# An antibody Fv against ribosome-binding factor A

The antibody covered a patch of bacterial ribosome-binding factor A formed by two loops and the start of a helix. The surface was largely polar and charged, with a proline and a valine offering some nonpolar contact.

Target: MLGFGYKRAARVGDLILKEISQMILRGEVKDPRISSVVLTGIDLADDLSFARVFFTVMDGDRVNSEDVLAGLESASGFIKRELSKRLHLKKIPNLRFEFDSSLNEGWKIERLLKEVKGE

Starting design: VH: QVQLVETGGGLVQPGGSLRLSCEASEIGFSKYGMTWVRQAPGKGLEWVSLIWPGGSTFLSDSLKGRFTVSRDNSKNTMNLEMNSLRAGDTAVYYCARLSERHTSAMDVWGQGTTVTVSS VL: AIQLTQSPSSLSASVGDRVTITCQATHDIKKNLNWYQQKPGKAPKLLIYDADELHTGVPSRFSGSGFGTTFTFTISSLQPEDIATYFCHQQNGGTYIFGPGTKVEIK

Modelled complex:
């Protein structure tokens, strides 16, 4: 069982994931490579310095994750700047985007989209 | 200075097929998104397709199922396979390079190759 | 889907005149709009990106402005070599949309 830092990191991570997902859904991130991306999870370090942000793509037959990753990395400065405006955090973590190839992607993507749109 | 040269245009009957090629000078092709844009006689510009370095493709909705875009980074080429051609596909076909810094903008264009679909 | 319109569809002006072309989008596209010049018989050429940024090597008489749904393109002092059709252009979600073009001629 992890301590207080773990619980706080999980809650802050969820908030960060939600904000980034909404930026992408609303078309606020302009890079054309990320139009089909869905964020699937986040692993935020206990000291809040670093976050692994997991993603998948809705059109996997047409869209290659390498191109999406390049787009997310190109947009990471913009994303961090917007996070600092929207969140009351002393420091925004460094973001590392990673492709999520987990099974059951279809139901997972649908559920995550409902949560983002419902919030 | 980058140059783009399109080849493969010609006269074809309705229902026929053509393969267009775009060859770039050797500088930097493999890192750029590449596009096909067409222009019917006396008409405006119409976007056809986009392909990113990792192979992700985007195609105009009206052309899905008939056209396929591909690239070979080792040969600095992009190709457009056009099938089930119709009179409405008659146009000059341009290849164009997306700007590295401003990926919404096409900063280098070829001179075009003409496709004529006529019985 | 986002559509672009341009006005006027054509115009004639004298050398030295100020020329203005308008592009309108059906939805808010912020500053995500580019302008291209196509001279007769030639391929298009990028002039302006992100509504108001001049592409490298483009003469300073060309300019753009706008935000949201309405954008303008201006030639401050029309030159004979500016005879062309001008297209606005927008990208959304990996798809690209061009305006219908505005033909500029010299009187």
């Amino acid at each position: 069982m992890l301590g207080f830092g773990y619980k706080r990191a999980a809650r802050v991570g969820d908030l960060i994931l939600k904000e980034i997902s909404q930026m992408i859904l609303r078309g606020e991130v302009k890079d054309p490579r990320i139009s089909s991306v869905v964020l699937t999870g986040i692993d935020l370090a206990d000291d809040l310095s670093f976050a692994r942000v997991f993603f998948t793509v809705m059109d996997g037959d047409r869209v290659n994750s390498e191109d999406v990753l390049a787009g997310l990395e190109s947009a990471s400065g913009f994303i961090k700047r917007e996070l600092s405006k929207r969140l009351h955090l002393k420091k925004i973590p460094n973001l590392r985007f990673e492709f999520d190839s987990s099974l059951n992607e279809g139901w997972k993507i649908e559920r995550l989209l409902k949560e983002v749109k419902g919030e | 200075q980058v140059q783009l040269v399109e080849t493969g245009g010609g006269l074809v009957q309705p229902g026929g097929s053509l393969r267009l090629s775009c060859e770039a000078s050797e500088i930097g092709f493999s890192k750029y998104g590449m596009t096909w844009v067409r222009q019917a006689p006396g008409k405006g510009l119409e976007w056809v397709s986009l392909i990113w370095p990792g192979g992700s493709t985007f195609l105009s909705d009206s052309l899905k199922g008939r056209f396929t875009v591909s690239r070979d980074n080792s040969k600095n080429t992009m190709n457009l396979e056009m099938n089930s051609l119709r009179a409405g596909d008659t146009a000059v076909y341009y290849c164009a390079r997306l700007s590295e810094r401003h990926t919404s903008a096409m900063d280098v264009w070829g001179q075009g190759t003409t496709v004529t679909v006529s019985s | 889907a986002i559509q672009l319109t341009q006005s006027p569809s054509s115009l004639s002006a004298s050398v030295g005149d100020r020329v203005t072309i308008t592009c309108q989008a059906t939805h808010d596209i912020k500053k995500n709009l580019n302008w291209y010049q196509q001279k007769p018989g030639k391929a298009p050429k990028l002039l302006i990106y992100d509504a108001d940024e001049l592409h490298t090597g483009v003469p300073s008489r060309f300019s753009g402005s706008g935000f949201g749904t309405t954008f303008t393109f201006t030639i401050s002092s029309l030159q004979p070599e500016d005879i062309a059709t001008y297209f606005c252009h927008q990208q959304n979600g990996g798809t690209y949309i061009f305006g219908p073009g505005t033909k500029v001629e010299i009187k």

One loop carried K30 to S35, and the other ran from R62 through N64 into the helix bearing E66 and D67. Numbering is sequential along each chain, and binder residues are marked VH or VL. Every structure and outcome here was computed, and no binding was measured. Each mutant was compared with the template, the best design up to that point.

## 1. VH 56 and VL 96

S to M at VH position 56, with Y to R at VL position 96, was expected to hurt badly. No reliable pose emerged. VH S56, in CDR-H2, had lain against target V63 and D67 and hydrogen-bonded to D67 and the N64 backbone, whereas VL Y96 only grazed P32. Losing the serine hydroxyl seemed the likelier cause, though neither substitution was tested alone.

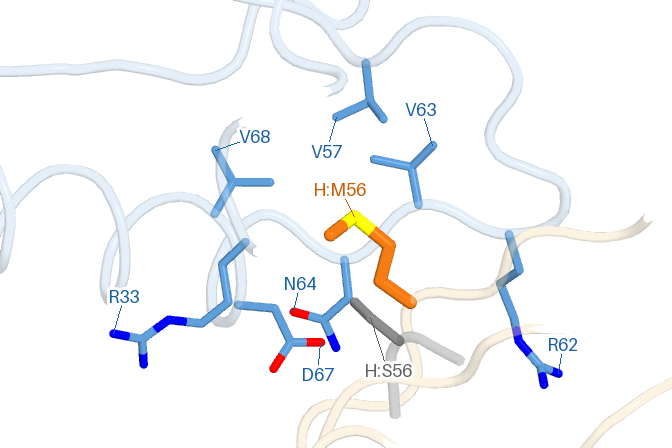
S to M at VH position 56 near target V63, N64 and D67, with the old side chain gray, the new one orange and target residues blue. Only one of the repeated predictions is pictured each time, with dashes for its possible hydrogen bonds; only those that persist from model to model count as bonds in the text.

## 2. VH 52

With W to F at VH position 52, predicted affinity increased. Both rings rested on target P32, R33 and D67, but the neighbours shifted. VH L50 reached P32, VH F58 reached V63, and VH T103 exchanged packing on P32 for a hydrogen bond to D31, while VL G93 lost its bond to S35. The smaller ring may have let the loops settle better. This mutant became the template.

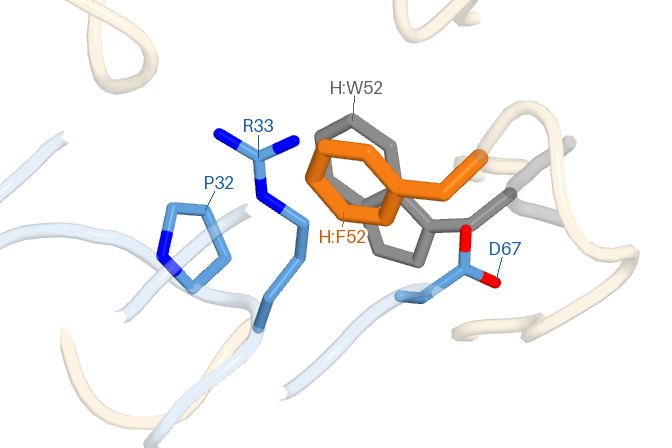
W to F at VH position 52, beside target P32, R33 and D67.

## 3. VH 58 and VL 32

F to Q at VH position 58 and N to W at VL position 32 were together expected to reduce affinity. The glutamine hydrogen-bonded to target R62 but gave up the ring's packing on R62 and V63, and VH L50 left P32. The tryptophan lay against K30, as the asparagine had. A polar bond was perhaps poor compensation for the lost packing.

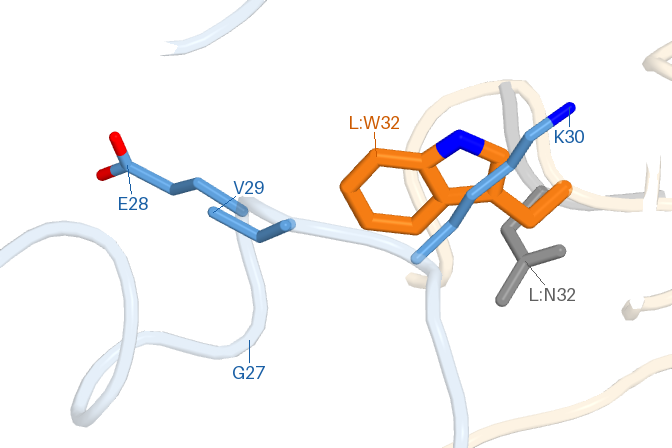
N to W at VL position 32, near target V29 and K30.

## 4. VH 57

T to N at VH position 57 left predicted affinity essentially unchanged. Although some hydrogen bonding to target R62 was lost, the main-chain pairing survived, which presumably let either small polar side chain serve. The template kept threonine.

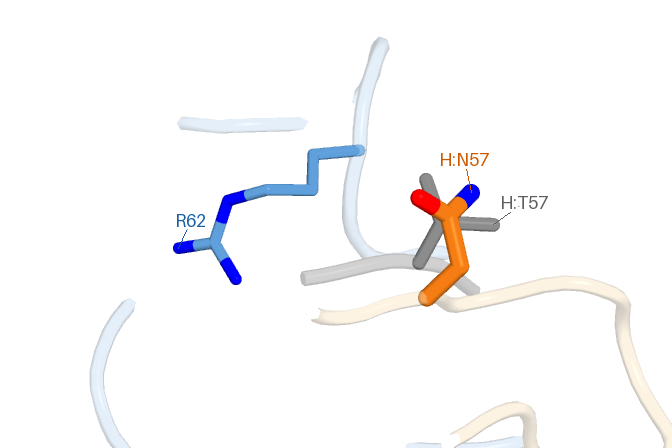
T to N at VH position 57, beside target R62.

## 5. VH 52 and VH 58

Predicted affinity decreased sharply with F to Y at both VH positions 52 and 58. The complex could not be modelled with confidence. The phenylalanines had covered target P32, R33, R62, V63 and D67, and an added hydroxyl on either ring may have lacked room or a bonding partner.

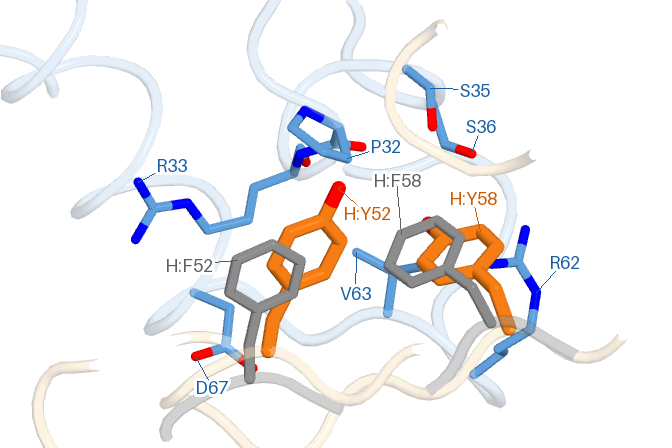
F to Y at VH positions 52 and 58, overlaid on the template's pose near target P32, R33, R62 and D67.

## 6. VH 57 and VH 102

T to Y at VH position 57, paired with H to N at VH position 102, was expected to enhance affinity. The tyrosine kept the backbone bonds to target R62 and added packing against it, as aromatic rings often do with arginine, while VH F58 slipped off V63. Position 102, in CDR-H3, made no lasting contact either way. The tyrosine was thus the more plausible contributor, but both substitutions entered the template together.

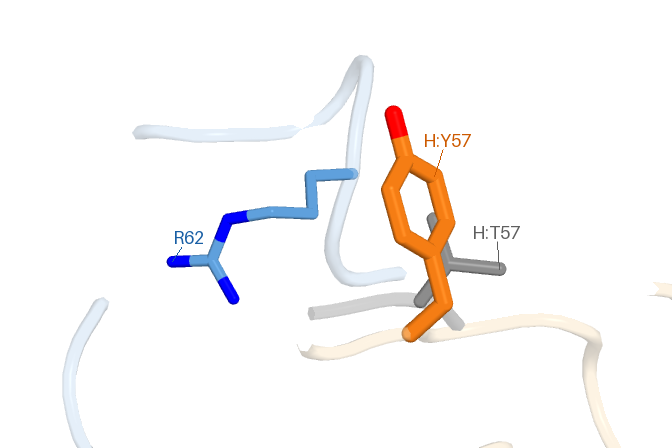
T to Y at VH position 57, beside target R62.

## 7. VH 54 and VH 57

G to P at VH position 54 and Y to R at VH position 57 were expected to hurt severely. No dependable pose was found. The backbone of VH G54 had bonded to target N64 and D67, and proline both restricts the backbone and lacks an amide hydrogen. The arginine also put a like charge beside R62, so either could have been responsible.

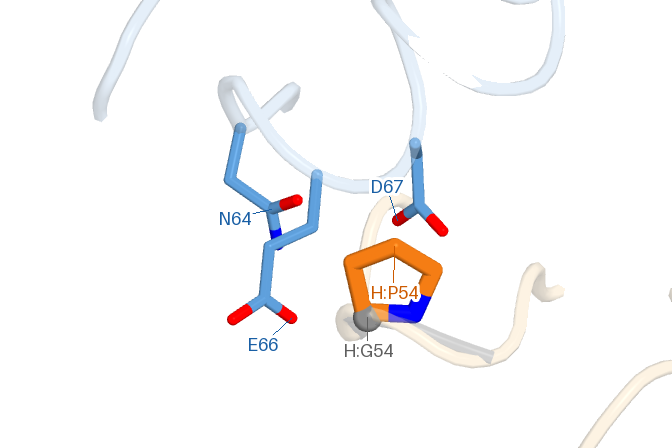
G to P at VH position 54, overlaid on the template's pose near target N64, E66 and D67.

## 8. VH 57

Y to E at VH position 57 lowered predicted affinity. Despite its opposite charge, the glutamate formed no salt bridge with target R62 and only brushed it. Both the packing and the backbone bonds disappeared, suggesting that these mattered more than charge.

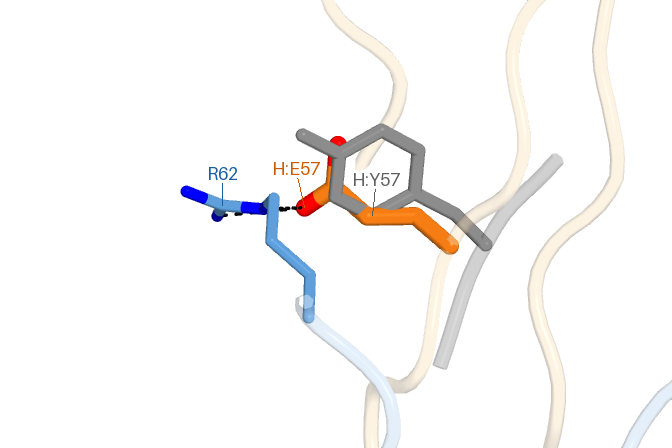
Y to E at VH position 57, beside target R62.

## 9. VH 100

E to I at VH position 100 was expected neither to help nor to hurt. Each side chain merely skimmed target S74, so this CDR-H3 position was probably too peripheral for its chemistry to count. The glutamate stayed.

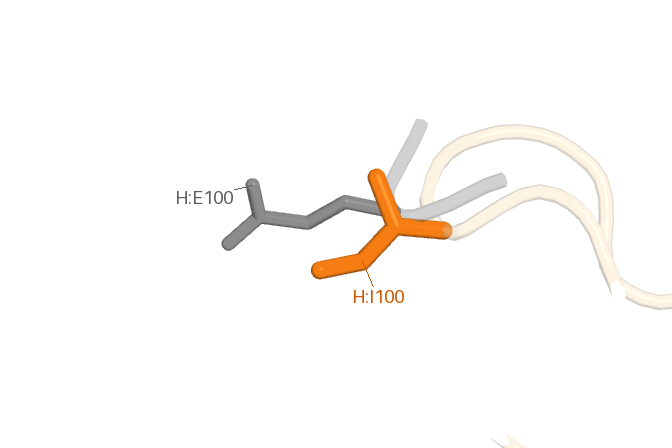
E to I at VH position 100, with no target residue close enough to be drawn.

## 10. VH 58

F to M at VH position 58 was expected to reduce affinity greatly. In this template the ring sat against target P32 and R62, whereas methionine made only glancing contact with them and S35. VH T103 also lost its bond to D31. Hydrophobicity alone seemed insufficient without the flat, rigid phenyl ring.

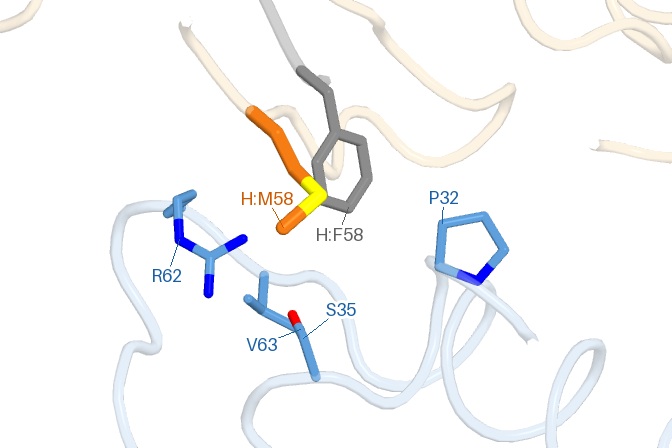
F to M at VH position 58, near target P32, S35, R62 and V63.

## 11. VH 57 and VH 103

Predicted affinity decreased after Y to T at VH position 57 and T to G at VH position 103. The restored threonine kept the backbone bonds to target R62 but not the packing, and the glycine had no hydroxyl to offer D31. Either loss could have contributed.

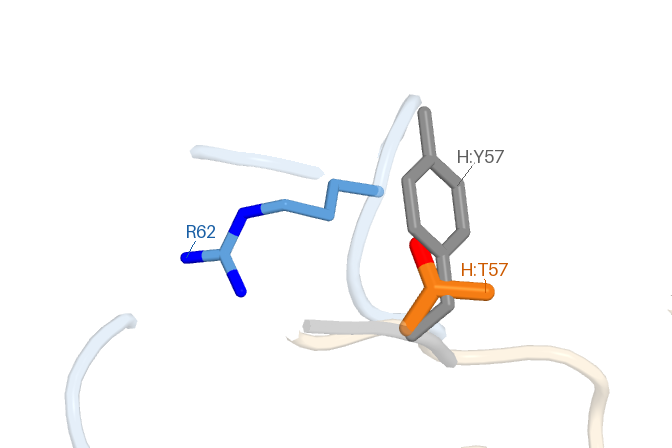
Y to T at VH position 57, beside target R62.

## 12. VH 55 and VH 101

G to Y at VH position 55, with R to Y at VH position 101, brought a steep drop in predicted affinity. The mutant had no credible pose. VH G55 had bonded to target D67 through its backbone, while VH R101 had no consistent contact, so suspicion fell mainly on position 55.

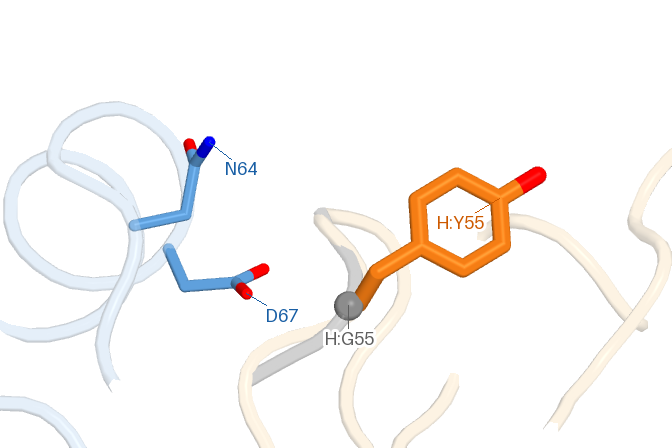
G to Y at VH position 55, near target N64 and D67.

## 13. VH 57 and VH 58

Y to N at VH position 57 and F to V at VH position 58 were expected to hurt considerably. With both rings gone from around target R62, no reliable pose remained. Asparagine had been tolerated in place of threonine at 57, which pointed toward the valine, probably too short to span P32 and R62.

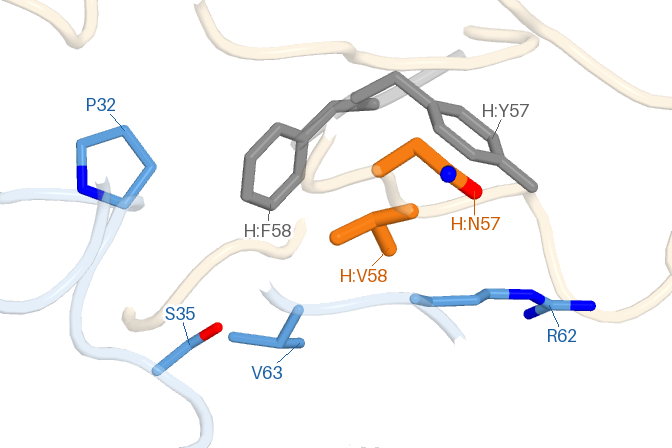
Y to N at VH position 57 and F to V at VH position 58, near target P32, S35, R62 and V63.

## 14. VH 57 and VL 92

Y to L at VH position 57, alongside N to I at VL position 92, was expected to reduce affinity. Leucine retained the main-chain pairing with target R62 but lost the packing and some hydrogen bonding, although VH F58 regained V63. VL position 92 had no steady contact in either form, making the missing ring the likelier explanation.

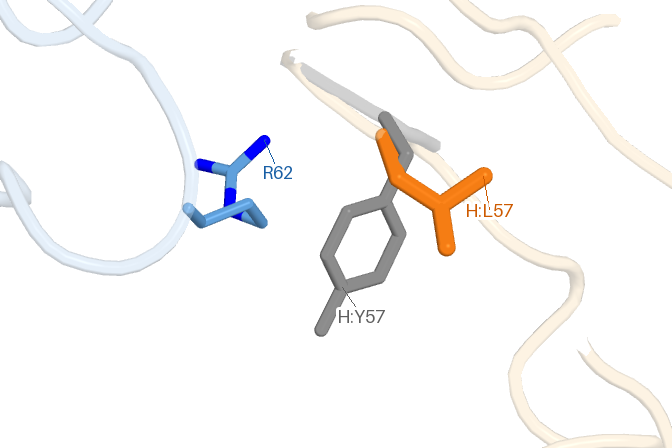
Y to L at VH position 57, beside target R62.

## 15. VH 55

G to Y at VH position 55, now alone, decreased predicted affinity drastically. Again no convincing pose appeared, so this substitution was sufficient without the change at 101. The turn facing target D67 probably needed glycine's small size or backbone freedom.

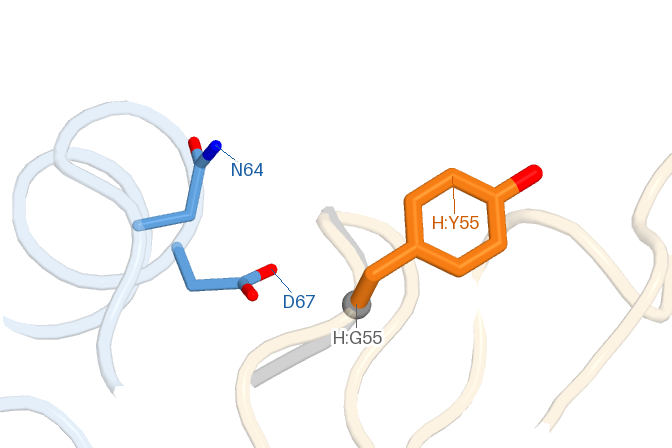
G to Y at VH position 55, with target N64 and D67.

## 16. VH 54 and VL 91

G to H at VH position 54 and Q to Y at VL position 91 were expected to hurt greatly. The histidine kept the backbone bonds, packed against target N64, E66 and D67, and hydrogen-bonded to both acids. In CDR-L3, the tyrosine leaned on K30 but lost the glutamine's bond to the K30 backbone and its packing on P32. That loss, or strain in the CDR-H2 turn, may have outweighed the new contacts.

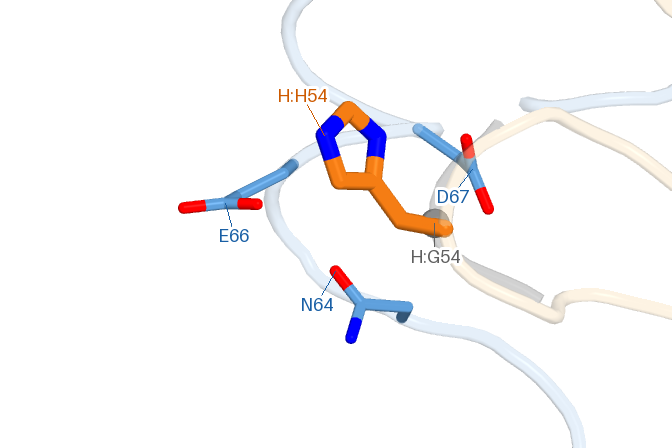
G to H at VH position 54, near target N64, E66 and D67.

## 17. VH 52 and VH 54

Predicted affinity fell markedly with F to W at VH position 52 and G to R at VH position 54. The arginine kept the backbone bonds, lay along target N64, E66 and D67, and formed a salt bridge with E66. As in the starting design, VH T103 sat on P32 instead of bonding to D31, and VL G93 bonded to S35. VH F58 also left P32. Tryptophan had already fared worse than phenylalanine, but the contacts did not fully explain so large a fall.

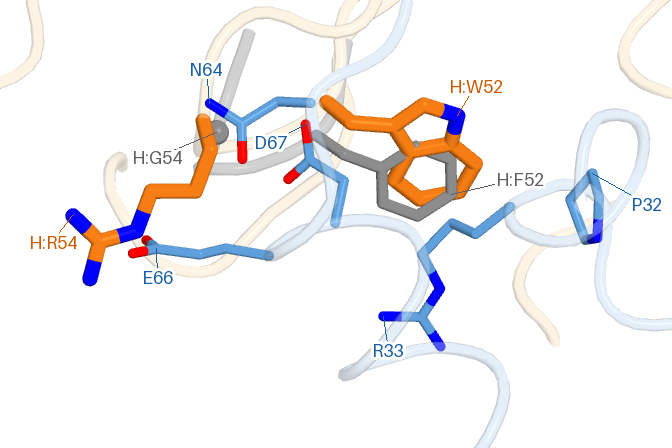
F to W at VH position 52 and G to R at VH position 54, near target P32, R33, N64, E66 and D67.

## What the predictions favored

The best design was mutant 6, carrying W to F at VH position 52, T to Y at VH position 57 and H to N at VH position 102. Its predicted affinity was far above that of the starting design, with moderate confidence in the modelled interface.

Final design: VH: QVQLVETGGGLVQPGGSLRLSCEASEIGFSKYGMTWVRQAPGKGLEWVSLIFPGGSYFLSDSLKGRFTVSRDNSKNTMNLEMNSLRAGDTAVYYCARLSERNTSAMDVWGQGTTVTVSS VL: AIQLTQSPSSLSASVGDRVTITCQATHDIKKNLNWYQQKPGKAPKLLIYDADELHTGVPSRFSGSGFGTTFTFTISSLQPEDIATYFCHQQNGGTYIFGPGTKVEIK

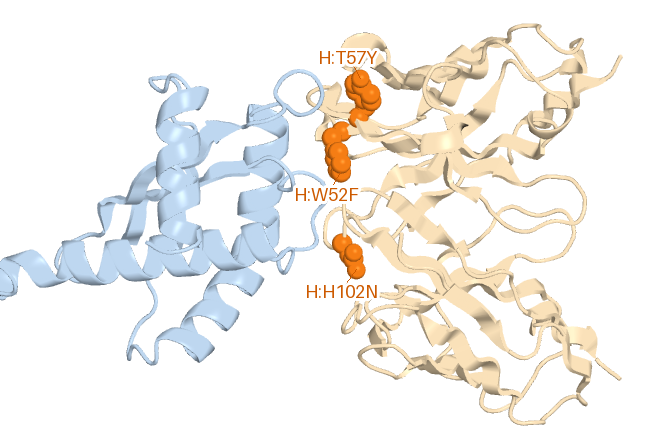
The final complex, with the target pale blue, the binder pale orange and side chains that differ from the start as orange spheres.

CDR-H2 carried most of the interface. The predictions favored phenylalanine at VH 52 against target P32, R33 and D67, and at VH 58 against P32 and R62. Between them, they favored glycines at VH 54 and 55 and serine at VH 56, hydrogen-bonding around N64 and D67, followed by a tyrosine at VH 57 that paired with the R62 backbone and packed on that residue. VH L50 added nonpolar contact with P32, while the polar VH T103 and VL Q91 held D31 and the K30 backbone, though these positions were never changed alone.

The predictions argued against bulk in the glycine turn, tryptophan at VH 52, glutamate at VH 57 and removing the ring at VH 58. Extra contacts with E66 did not rescue the mutants that made them, so preserving the backbone bonds and aromatic packing appeared to matter more than matching the target's charges.